The target is mannose-specific lectin 1 from Colocasia esculenta, represented by its bulb-type lectin domain: TNYLLSGQTLETEGHLKNGDFDLVMQDDCNLVLYNGNWQSNTANKGRDCKLTLTDHGELVINNGDGSTVWRSGAQSVKGDYAAVVHPEGRLVVFSPSVFKIDPSVP

The starting binder is an antibody Fv: VH: EVQLVQSGAEVKKPGSSVKVSCKASGGSFSKRAISWVRQAPGQGLEWMGVIIPILGTINYAQKFQGRVTITADESTSTAYMELSSLRSEDTAVYYCARGESFYRPAALAYWGQGTLVTVSS VL: NFMLTQPHSVSESPGKTVTISCTRSSGSFDGNYLQWYQQRPGSAPTTVIYEANKRPSGVPDRFSGSIDSSSNSASLTISGLKTEDEADYYCQSGEVNSRYGVFGGGTKLTVL

This is the structural model for those sequences.
């Protein structure tokens, strides 16, 4: 799986994968994008940490006790979002398009 | 406990291939990285590559890229390392080693007994 | 893509303290992983330090590890040296976002 939808949780030791790129929610509470040269830099900042994508497009790492360890910081309007490990090795949060009714429906 | 048992010593001719097996017991096979490390006589340890079954990831040291193939069989909890186009300088003891996690660079907590591969004409 | 440099050999008397260094050619030990292995002649290596300063069960507390950020060097320190400590010692490090590890060239410890 290469995505996390808003409202979903990447559990401790959970991962997202696209090709050679792996985003891992590590048991040391660090979020690391392997082969993508990125980390949240939160090693040892908590235990049983989990990653959630909010309905405002923010990635949040919470400690097992519920306290916040890290935030991506970027937010937008309330909506449905997807965090995606891109084939090129980037982690990107996309805002879904507004649903459109196909005007050609017979 | 955790054990890594390797296949026996082999004598090979230059230009051939060798496939060394490493059977793991104890703990989850898929959630652990298996690394391969070799040691030529009188020399230091040299990292060759790693397989991480749960991620479906295999990485090789640049020096061995193109000559080494690392695989795993989860049904038998066995990892394999195959080195092709053997040369005399490939004579070494080949170790498999297992870390405690699948995501950190190798804290190689458990080591196999080693497999001597001798390449001679 | 970095190298780890260790002294080729060190020696010290029983009961004394020895420090074996490990220096990275590029990048920092801070935030990256560091292990130390002991290898006696004819045997597979064993881990004596992991995650820079932790000891596996069964490793005596006279073995310790540290990192000096100012010199970007790591050290294995063995106090109260015993003759059974005579062995080769290897450091290993890797990037936190990488899956391969680099070994130092090894240090032969002689206990005189």
């Amino acid at each position: 799986t290469n995505y996390l939808l808003s409202g979903q949780t990447l559990e401790t030791e959970g991962h997202l994968k696209n090709g050679d790129f792996d985003l891992v929610m590590q048991d040391d509470c660090n979020l690391v994008l392997y082969n993508g040269n990125w980390q949240s830099n939160t090693a040892n900042k908590g235990r049983d940490c989990k990653l959630t994508l909010t309905d405002h497009g923010e990635l949040v790492i919470n400690n097992g006790d519920g306290s916040t360890v890290w935030r991506s910081g970027a937010q937008s309007v309330k909506g449905d979002y997807a965090a995606v490990v891109h084939p090129e090795g980037r982690l990107v949060v996309f805002s879904p398009s507004v649903f459109k009714i196909d005007p050609s429906v017979p | 406990e955790v054990q890594l048992v390797q296949s026996g010593a082999e004598v090979k001719k230059p230009g051939s291939s060798v496939k060394v097996s490493c059977k793991a017991s104890g703990g989850s096979f898929s959630k652990r990285a298996i690394s391969w490390v070799r040691q030529a006589p009188g020399q230091g340890l040299e990292w060759m590559g790693v397989i991480i079954p749960i991620l479906g990831t295999i990485n090789y040291a640049q020096k061995f890229q193109g000559r080494v193939t690392i695989t795993a069989d989860e049904s038998t909890s066995t990892a394999y390392m195959e080195l092709s186009s053997l040369r005399s300088e490939d004579t070494a003891v080949y170790y498999c080693a297992r870390g405690e996690s699948f995501y950190r660079p190798a804290a190689l907590a458990y080591w196999g007994q080693g497999t001597l591969v001798t390449v001679s004409s | 893509n970095f190298m780890l440099t260790q002294p080729h050999s060190v020696s010290e008397s029983p009961g004394k303290t020895v420090t074996i260094s490990c220096t990275r050619s590029s990048g920092s030990f801070d935030g990256n992983y560091l292990q130390w292995y002991q290898q006696r002649p004819g045997s597979a290596p064993t881990t004596v330090i992991y995650e820079a300063n932790k000891r596996p069960s069964g490793v005596p507390d006279r073995f310790s590890g540290s990192i000096d950020s100012s010199s970007n060097s790591a050290s294995l320190t063995i106090s109260g040296l015993k003759t059974e400590d005579e062995a080769d010692y290897y450091c290993q490090s890797g990037e936190v976002n990488s899956r391969y590890g680099v070994f130092g060239g090894g240090t032969k410890l002689t206990v005189l």

Numbering runs sequentially along each chain, with binder residues marked VH or VL. The site spans target strands carrying Glu13, His15, Lys17, Asp22, Val24 and Tyr34, and loops carrying Asp27, Asp28, Asn35, Asn37, Gln39 and Asn44. It is largely polar and rich in acids. All structures and outcomes here are computed predictions, not measurements. Each mutant is compared with the baseline, the best design so far.

We begin with VH Leu55 to Glu, VL Val96 to Leu and VL Asn97 to Ile. On the target, the original leucine rests against His15 and Asp22, the valine meets Gln39, and the asparagine hydrogen-bonds to Asn35 and Asn37. I'd call this trio a predicted loser for binding. No reliable pose emerges, though a glutamate beside target Asp22 could cause repulsion.

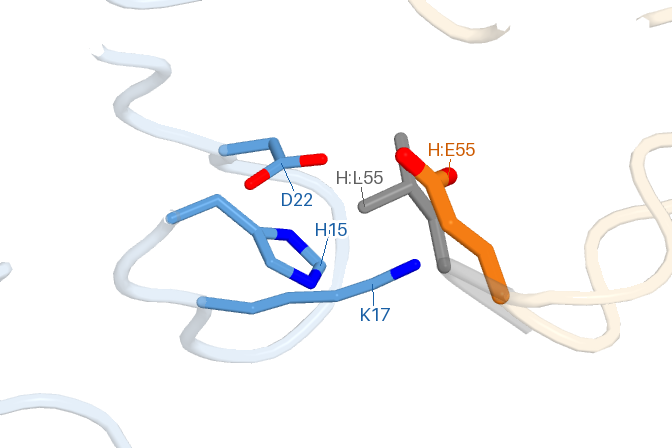
VH Leu55 to Glu near target His15, Lys17 and Asp22, with the old side chain gray, the new one orange and target residues blue. Dashes in these pictures mark polar contacts in a single prediction; the text follows the consensus of the predictions, so the two can differ.

Next come VH Ser101 to Gly and VL Gly31 to Asn, at positions with no steady target contact. Carrying both, the binder is predicted to be about unchanged in binding, so the baseline stays. The new glycine grazes target Asp27, and the VH Phe102 backbone gains a hydrogen bond there. Contacts lost with target Val24 and Gln26 may offset that.

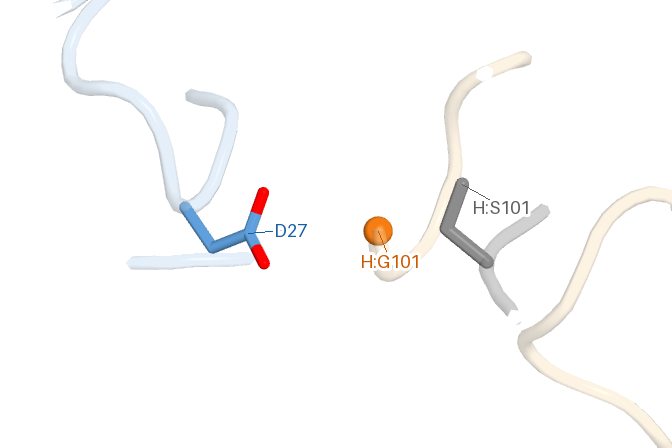
VH Ser101 to Gly beside target Asp27.

VH Arg104 to Thr replaces a residue that forms a salt bridge with target Asp28. In predicted binding, this mutant is on par with the baseline and is not kept. Its pose is too uncertain to explain why giving up the charge costs so little.

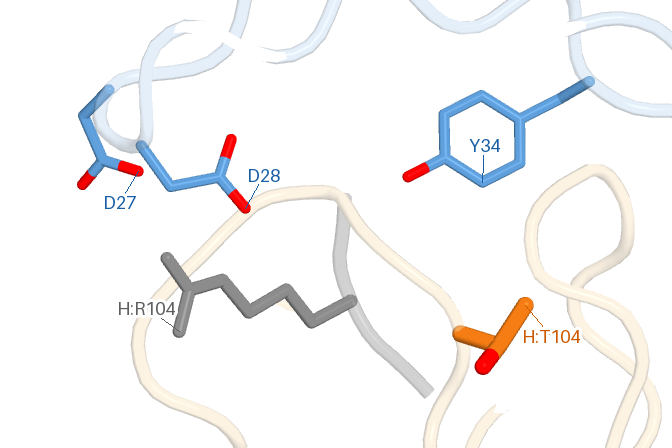
VH Arg104 to Thr with target Asp27, Asp28 and Tyr34.

Another mutant combines VH Leu55 to Arg, VH Arg104 to Lys and VL Arg99 to His. The leucine touches target His15 and Asp22, VH Arg104 pairs with target Asp28, and VL Arg99 pairs with target Asp22 while lying against Tyr34. The computed outcome is a loss, with no dependable pose. Since VH position 104 tolerates threonine, suspicion falls more on the other two mutations.

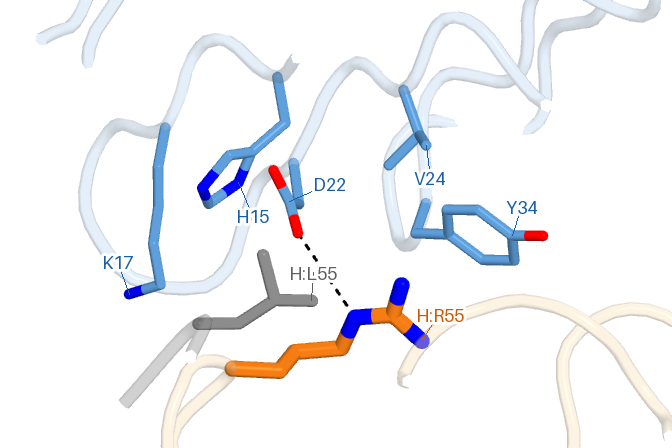
VH Leu55 to Arg among target His15, Lys17, Asp22, Val24 and Tyr34.

Now take VH Ser101 to Gly, VH Phe102 to Ser and VL Leu34 to Val. Only the phenylalanine has steady target contacts, against Glu13 and Val24. The predicted hold is tighter, and all three mutations enter the baseline.

VH Ser102 still touches target Glu13 and hydrogen-bonds with both the side chain and backbone of target Asp27. VH Tyr103 lets go of that aspartate and, along with VH Lys31, bonds to the backbone of target Glu13. A small hydroxyl beside a flexible glycine plausibly suits this acidic patch better than a phenyl ring, though no single mutation can take the credit.

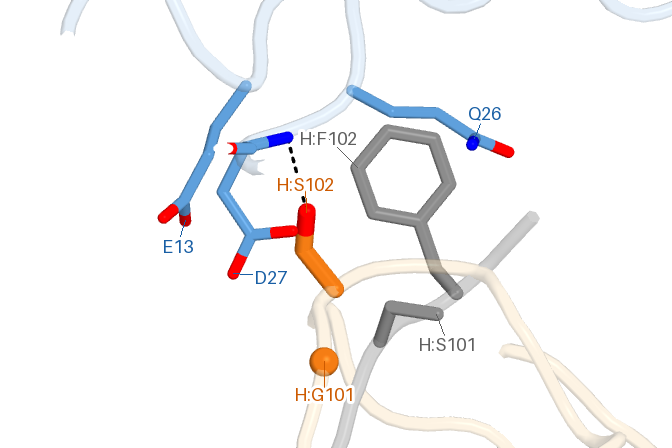
VH Phe102 to Ser and Ser101 to Gly near target Glu13, Gln26 and Asp27, with the old binder laid onto the new pose.

VH Thr57 to Asn comes paired with VL Ser98 to Leu. The threonine hydrogen-bonds to target Lys17 and Asp22, while the serine brushes target Tyr34. I'd call the pair neutral for predicted binding, and neither is kept. The leucine settles against that tyrosine, but the asparagine makes only glancing contacts, so added packing may be balancing lost hydrogen bonds.

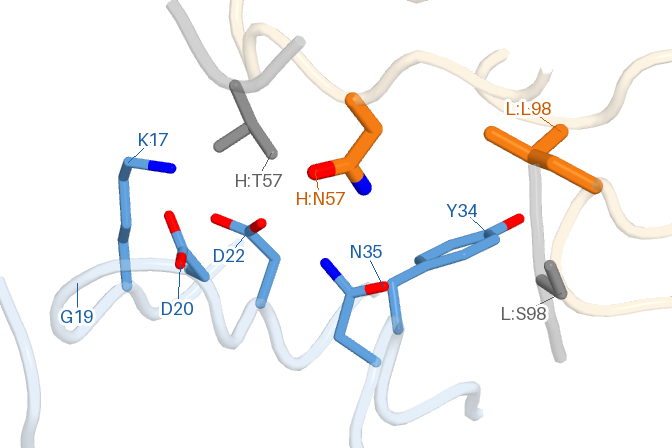
VH Thr57 to Asn and VL Ser98 to Leu with target Lys17, Asp20, Asp22, Tyr34 and Asn35.

The next mutant has VH Gly101 to Ser, VL Val96 to Ile and VL Asn97 to Phe. The old residues respectively graze target Asp27, lean on target Gln39 and hydrogen-bond to target Asn37. Carrying these mutations, the binder is predicted to be severely impaired. Without a trustworthy pose, the contacts cannot tell us whether the heavy or light chain is responsible.

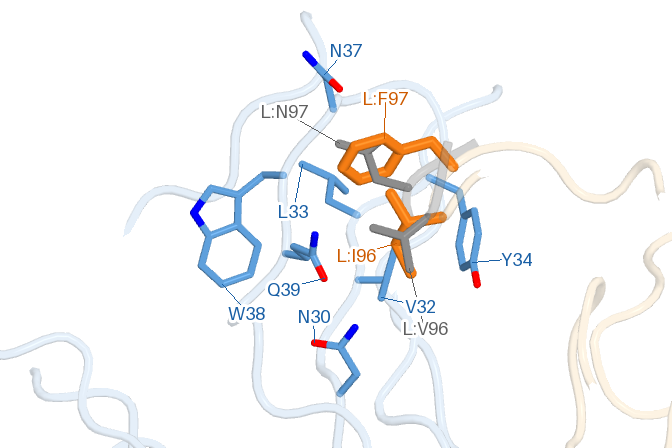
VL Asn97 to Phe and Val96 to Ile near target Val32, Tyr34, Asn37, Trp38 and Gln39.

Consider VH Gly99 to Ala with VL Ser98 to Lys. The glycine has no steady target contact, and the serine just reaches target Tyr34. Modelled binding is level with the baseline, which stands. The lysine also only skims that tyrosine, and new bonds from VL Asn32 and Glu51 to target Asn44 bring no evident net benefit.

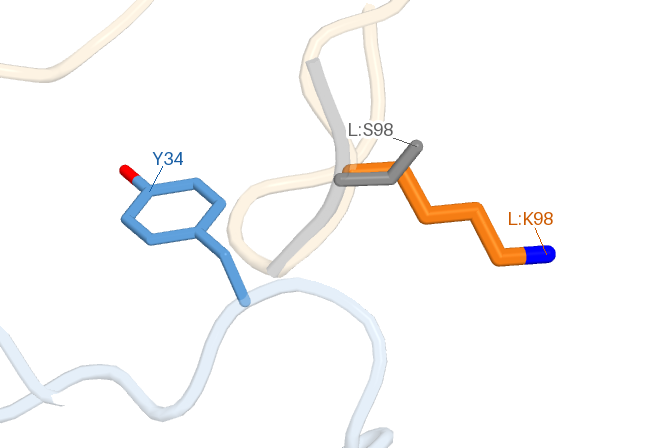
VL Ser98 to Lys beside target Tyr34.

VH Thr57 to Val, VL Gly31 to Asn and VL Glu95 to Asp follow. The threonine bonds to target Lys17 and Asp22, the glycine brushes target Gln39, and the glutamate has no lasting target contact. The predicted outcome is a loss of engagement. The pose is unresolved, but valine resembles threonine without its hydroxyl, making lost hydrogen bonds a reasonable suspect.

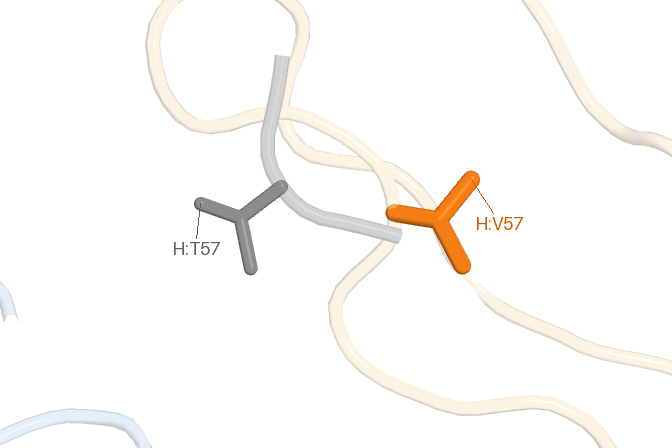
VH Thr57 to Val, with the old binder laid onto the new pose.

Then come VH Arg32 to Met, VH Leu55 to Lys and VL Asn97 to Leu. On the target, the arginine forms a salt bridge with Glu13, the original leucine covers His15 and Asp22, and the asparagine bonds to Asn37. The expected hold is far looser. No convincing pose is found, and disturbing several separate attachment points may simply be too much.

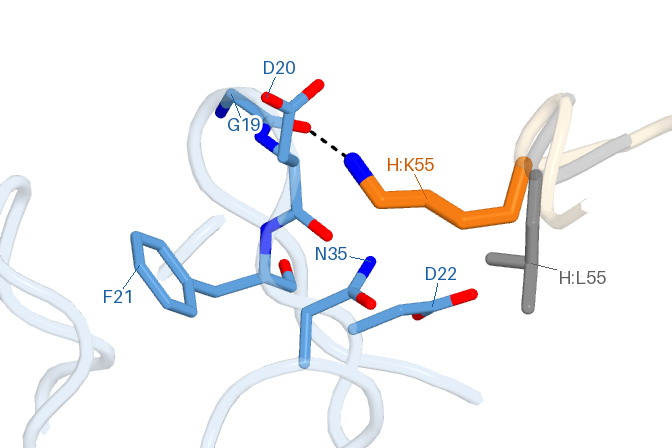
VH Leu55 to Lys near target Asp20, Phe21, Asp22 and Asn35, with the old binder laid onto the new pose.

VL Gly31 to Asn now appears with VL Tyr100 to Ile. The glycine lightly touches target Gln39, and the tyrosine has no steady partner on the target. I'd call this pair a predicted winner, and both join the baseline.

Neither new residue makes steady target contact, so the effect is presumably indirect. VH Asn59 gains a bond to target Asn35, VH Ser102 gains one to target Glu13, and VH Tyr103 meets target His15. Other contacts disappear, including the VH Arg32 salt bridge, leaving no clear explanation.

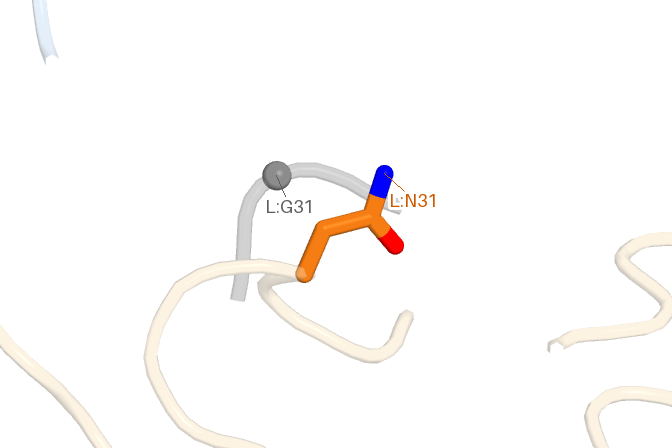
VL Gly31 to Asn, with the old binder laid onto the new pose.

VH Leu55 to Trp and VH Tyr103 to Asn both alter residues lying against target His15. The leucine also meets target Lys17 and Asp22, and the tyrosine target Val24. With these mutations, predicted binding is greatly impaired. There is no reliable pose, but tryptophan may crowd the site, while asparagine gives up the tyrosine's broad packing surface.

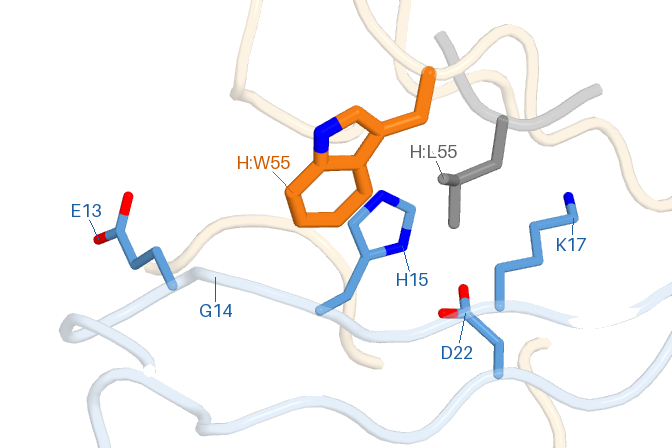
VH Leu55 to Trp with target Glu13, His15, Lys17 and Asp22.

VL Val96 to Ile and VL Asn97 to Phe return as a pair. Here the valine grazes target Tyr34, and the asparagine bonds to target Asn35 and Asn37. Predicted binding is on par with the baseline, so neither is kept.

The phenylalanine retains the backbone bond to target Asn35 and spreads over target Val32, Asn37, Trp38 and Gln39, apparently trading a hydrogen bond for packing. This points to VH Gly101 to Ser as the cause of the earlier large loss with this pair, although the baseline has since changed.

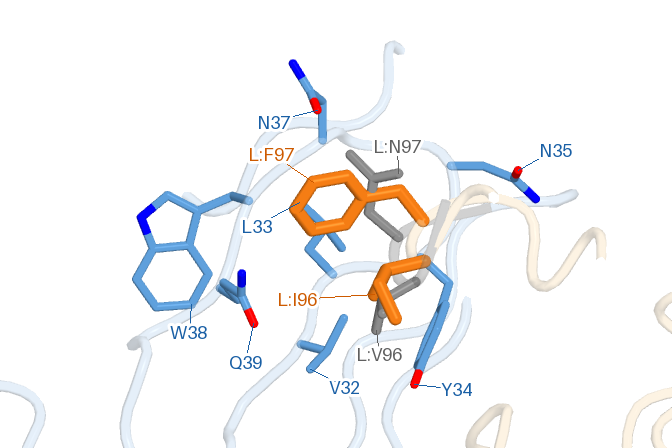
VL Asn97 to Phe and Val96 to Ile with target Val32, Tyr34, Asn35, Asn37, Trp38 and Gln39.

VL Ser98 to Lys is tried alone, replacing a serine that skims target Tyr34 and Asn35. The computed outcome is an improvement, and this becomes the baseline. The lysine itself only brushes target Tyr34, but VH Lys31 and Arg32 regain their links to target Glu13 as some other bonds lapse. Extra positive charge may suit the acidic site. The earlier neutral result could reflect the accompanying VH Gly99 to Ala or the different baseline.

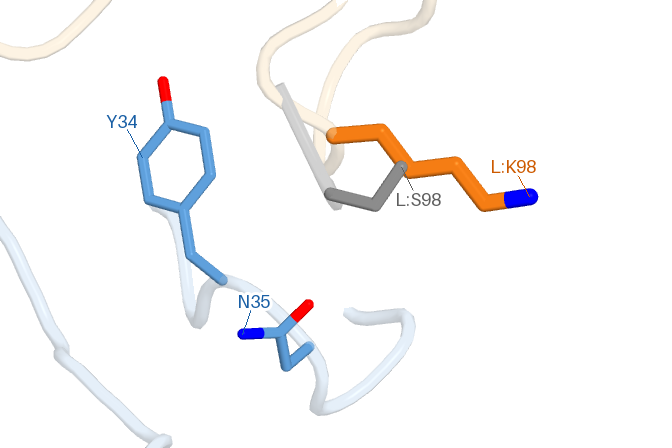
VL Ser98 to Lys near target Tyr34 and Asn35.

VL Asn32 to Tyr changes a residue in light contact with target Ala43 and Asn44. The predicted hold is far looser. The ring rests on target Ala43, but VH Arg32 loses its salt bridge to target Glu13, and VH Ser102 loses backbone-mediated bonds with target Asp27. Added bulk at this edge may shift the whole binder.

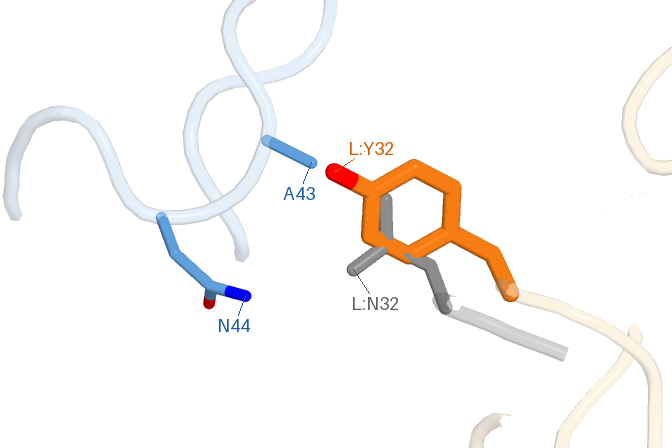
VL Asn32 to Tyr beside target Ala43 and Asn44.

The best design overall carries VH Ser101 to Gly and Phe102 to Ser, plus VL Gly31 to Asn, Leu34 to Val, Ser98 to Lys and Tyr100 to Ile. It is predicted to bind far better than the start, with moderate confidence in the modelled interface. Its sequence is: VH: EVQLVQSGAEVKKPGSSVKVSCKASGGSFSKRAISWVRQAPGQGLEWMGVIIPILGTINYAQKFQGRVTITADESTSTAYMELSSLRSEDTAVYYCARGEGSYRPAALAYWGQGTLVTVSS VL: NFMLTQPHSVSESPGKTVTISCTRSSGSFDNNYVQWYQQRPGSAPTTVIYEANKRPSGVPDRFSGSIDSSSNSASLTISGLKTEDEADYYCQSGEVNKRIGVFGGGTKLTVL

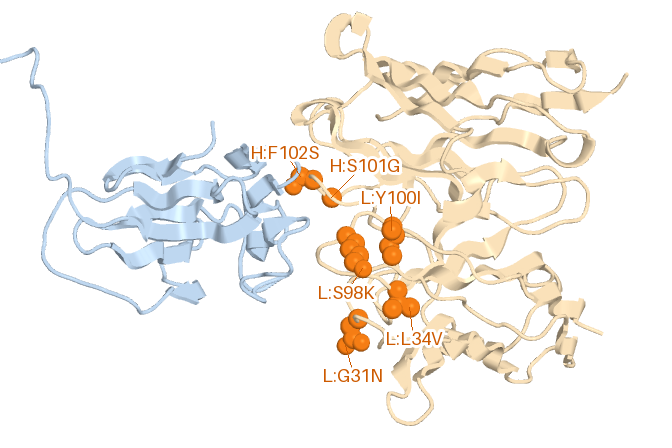
The whole final complex, with the target pale blue, the binder pale orange and side chains that differ from the start as orange spheres.

For this lectin, the predictions favor small residues at VH 101 and 102, with glycine beside a serine that bonds to target Asp27. They retain VH Leu55 and Tyr103 packed around target His15, and positive VH Arg32 and VL Arg99 facing target Glu13 and Asp22. Every mutant replacing one of these four fares worse, though always with other mutations present. Lysine is favored at VL 98 in the final setting. VH 104 is more forgiving than its salt bridges suggest, and VL 97 can use either a hydrogen-bonding asparagine or a packing phenylalanine.

The clearest thing to avoid is a bulky ring at VL 32. More tentatively, the predictions disfavor charged or oversized residues at VH 55, a nonpolar residue at VH 57, and restoring serine at VH 101.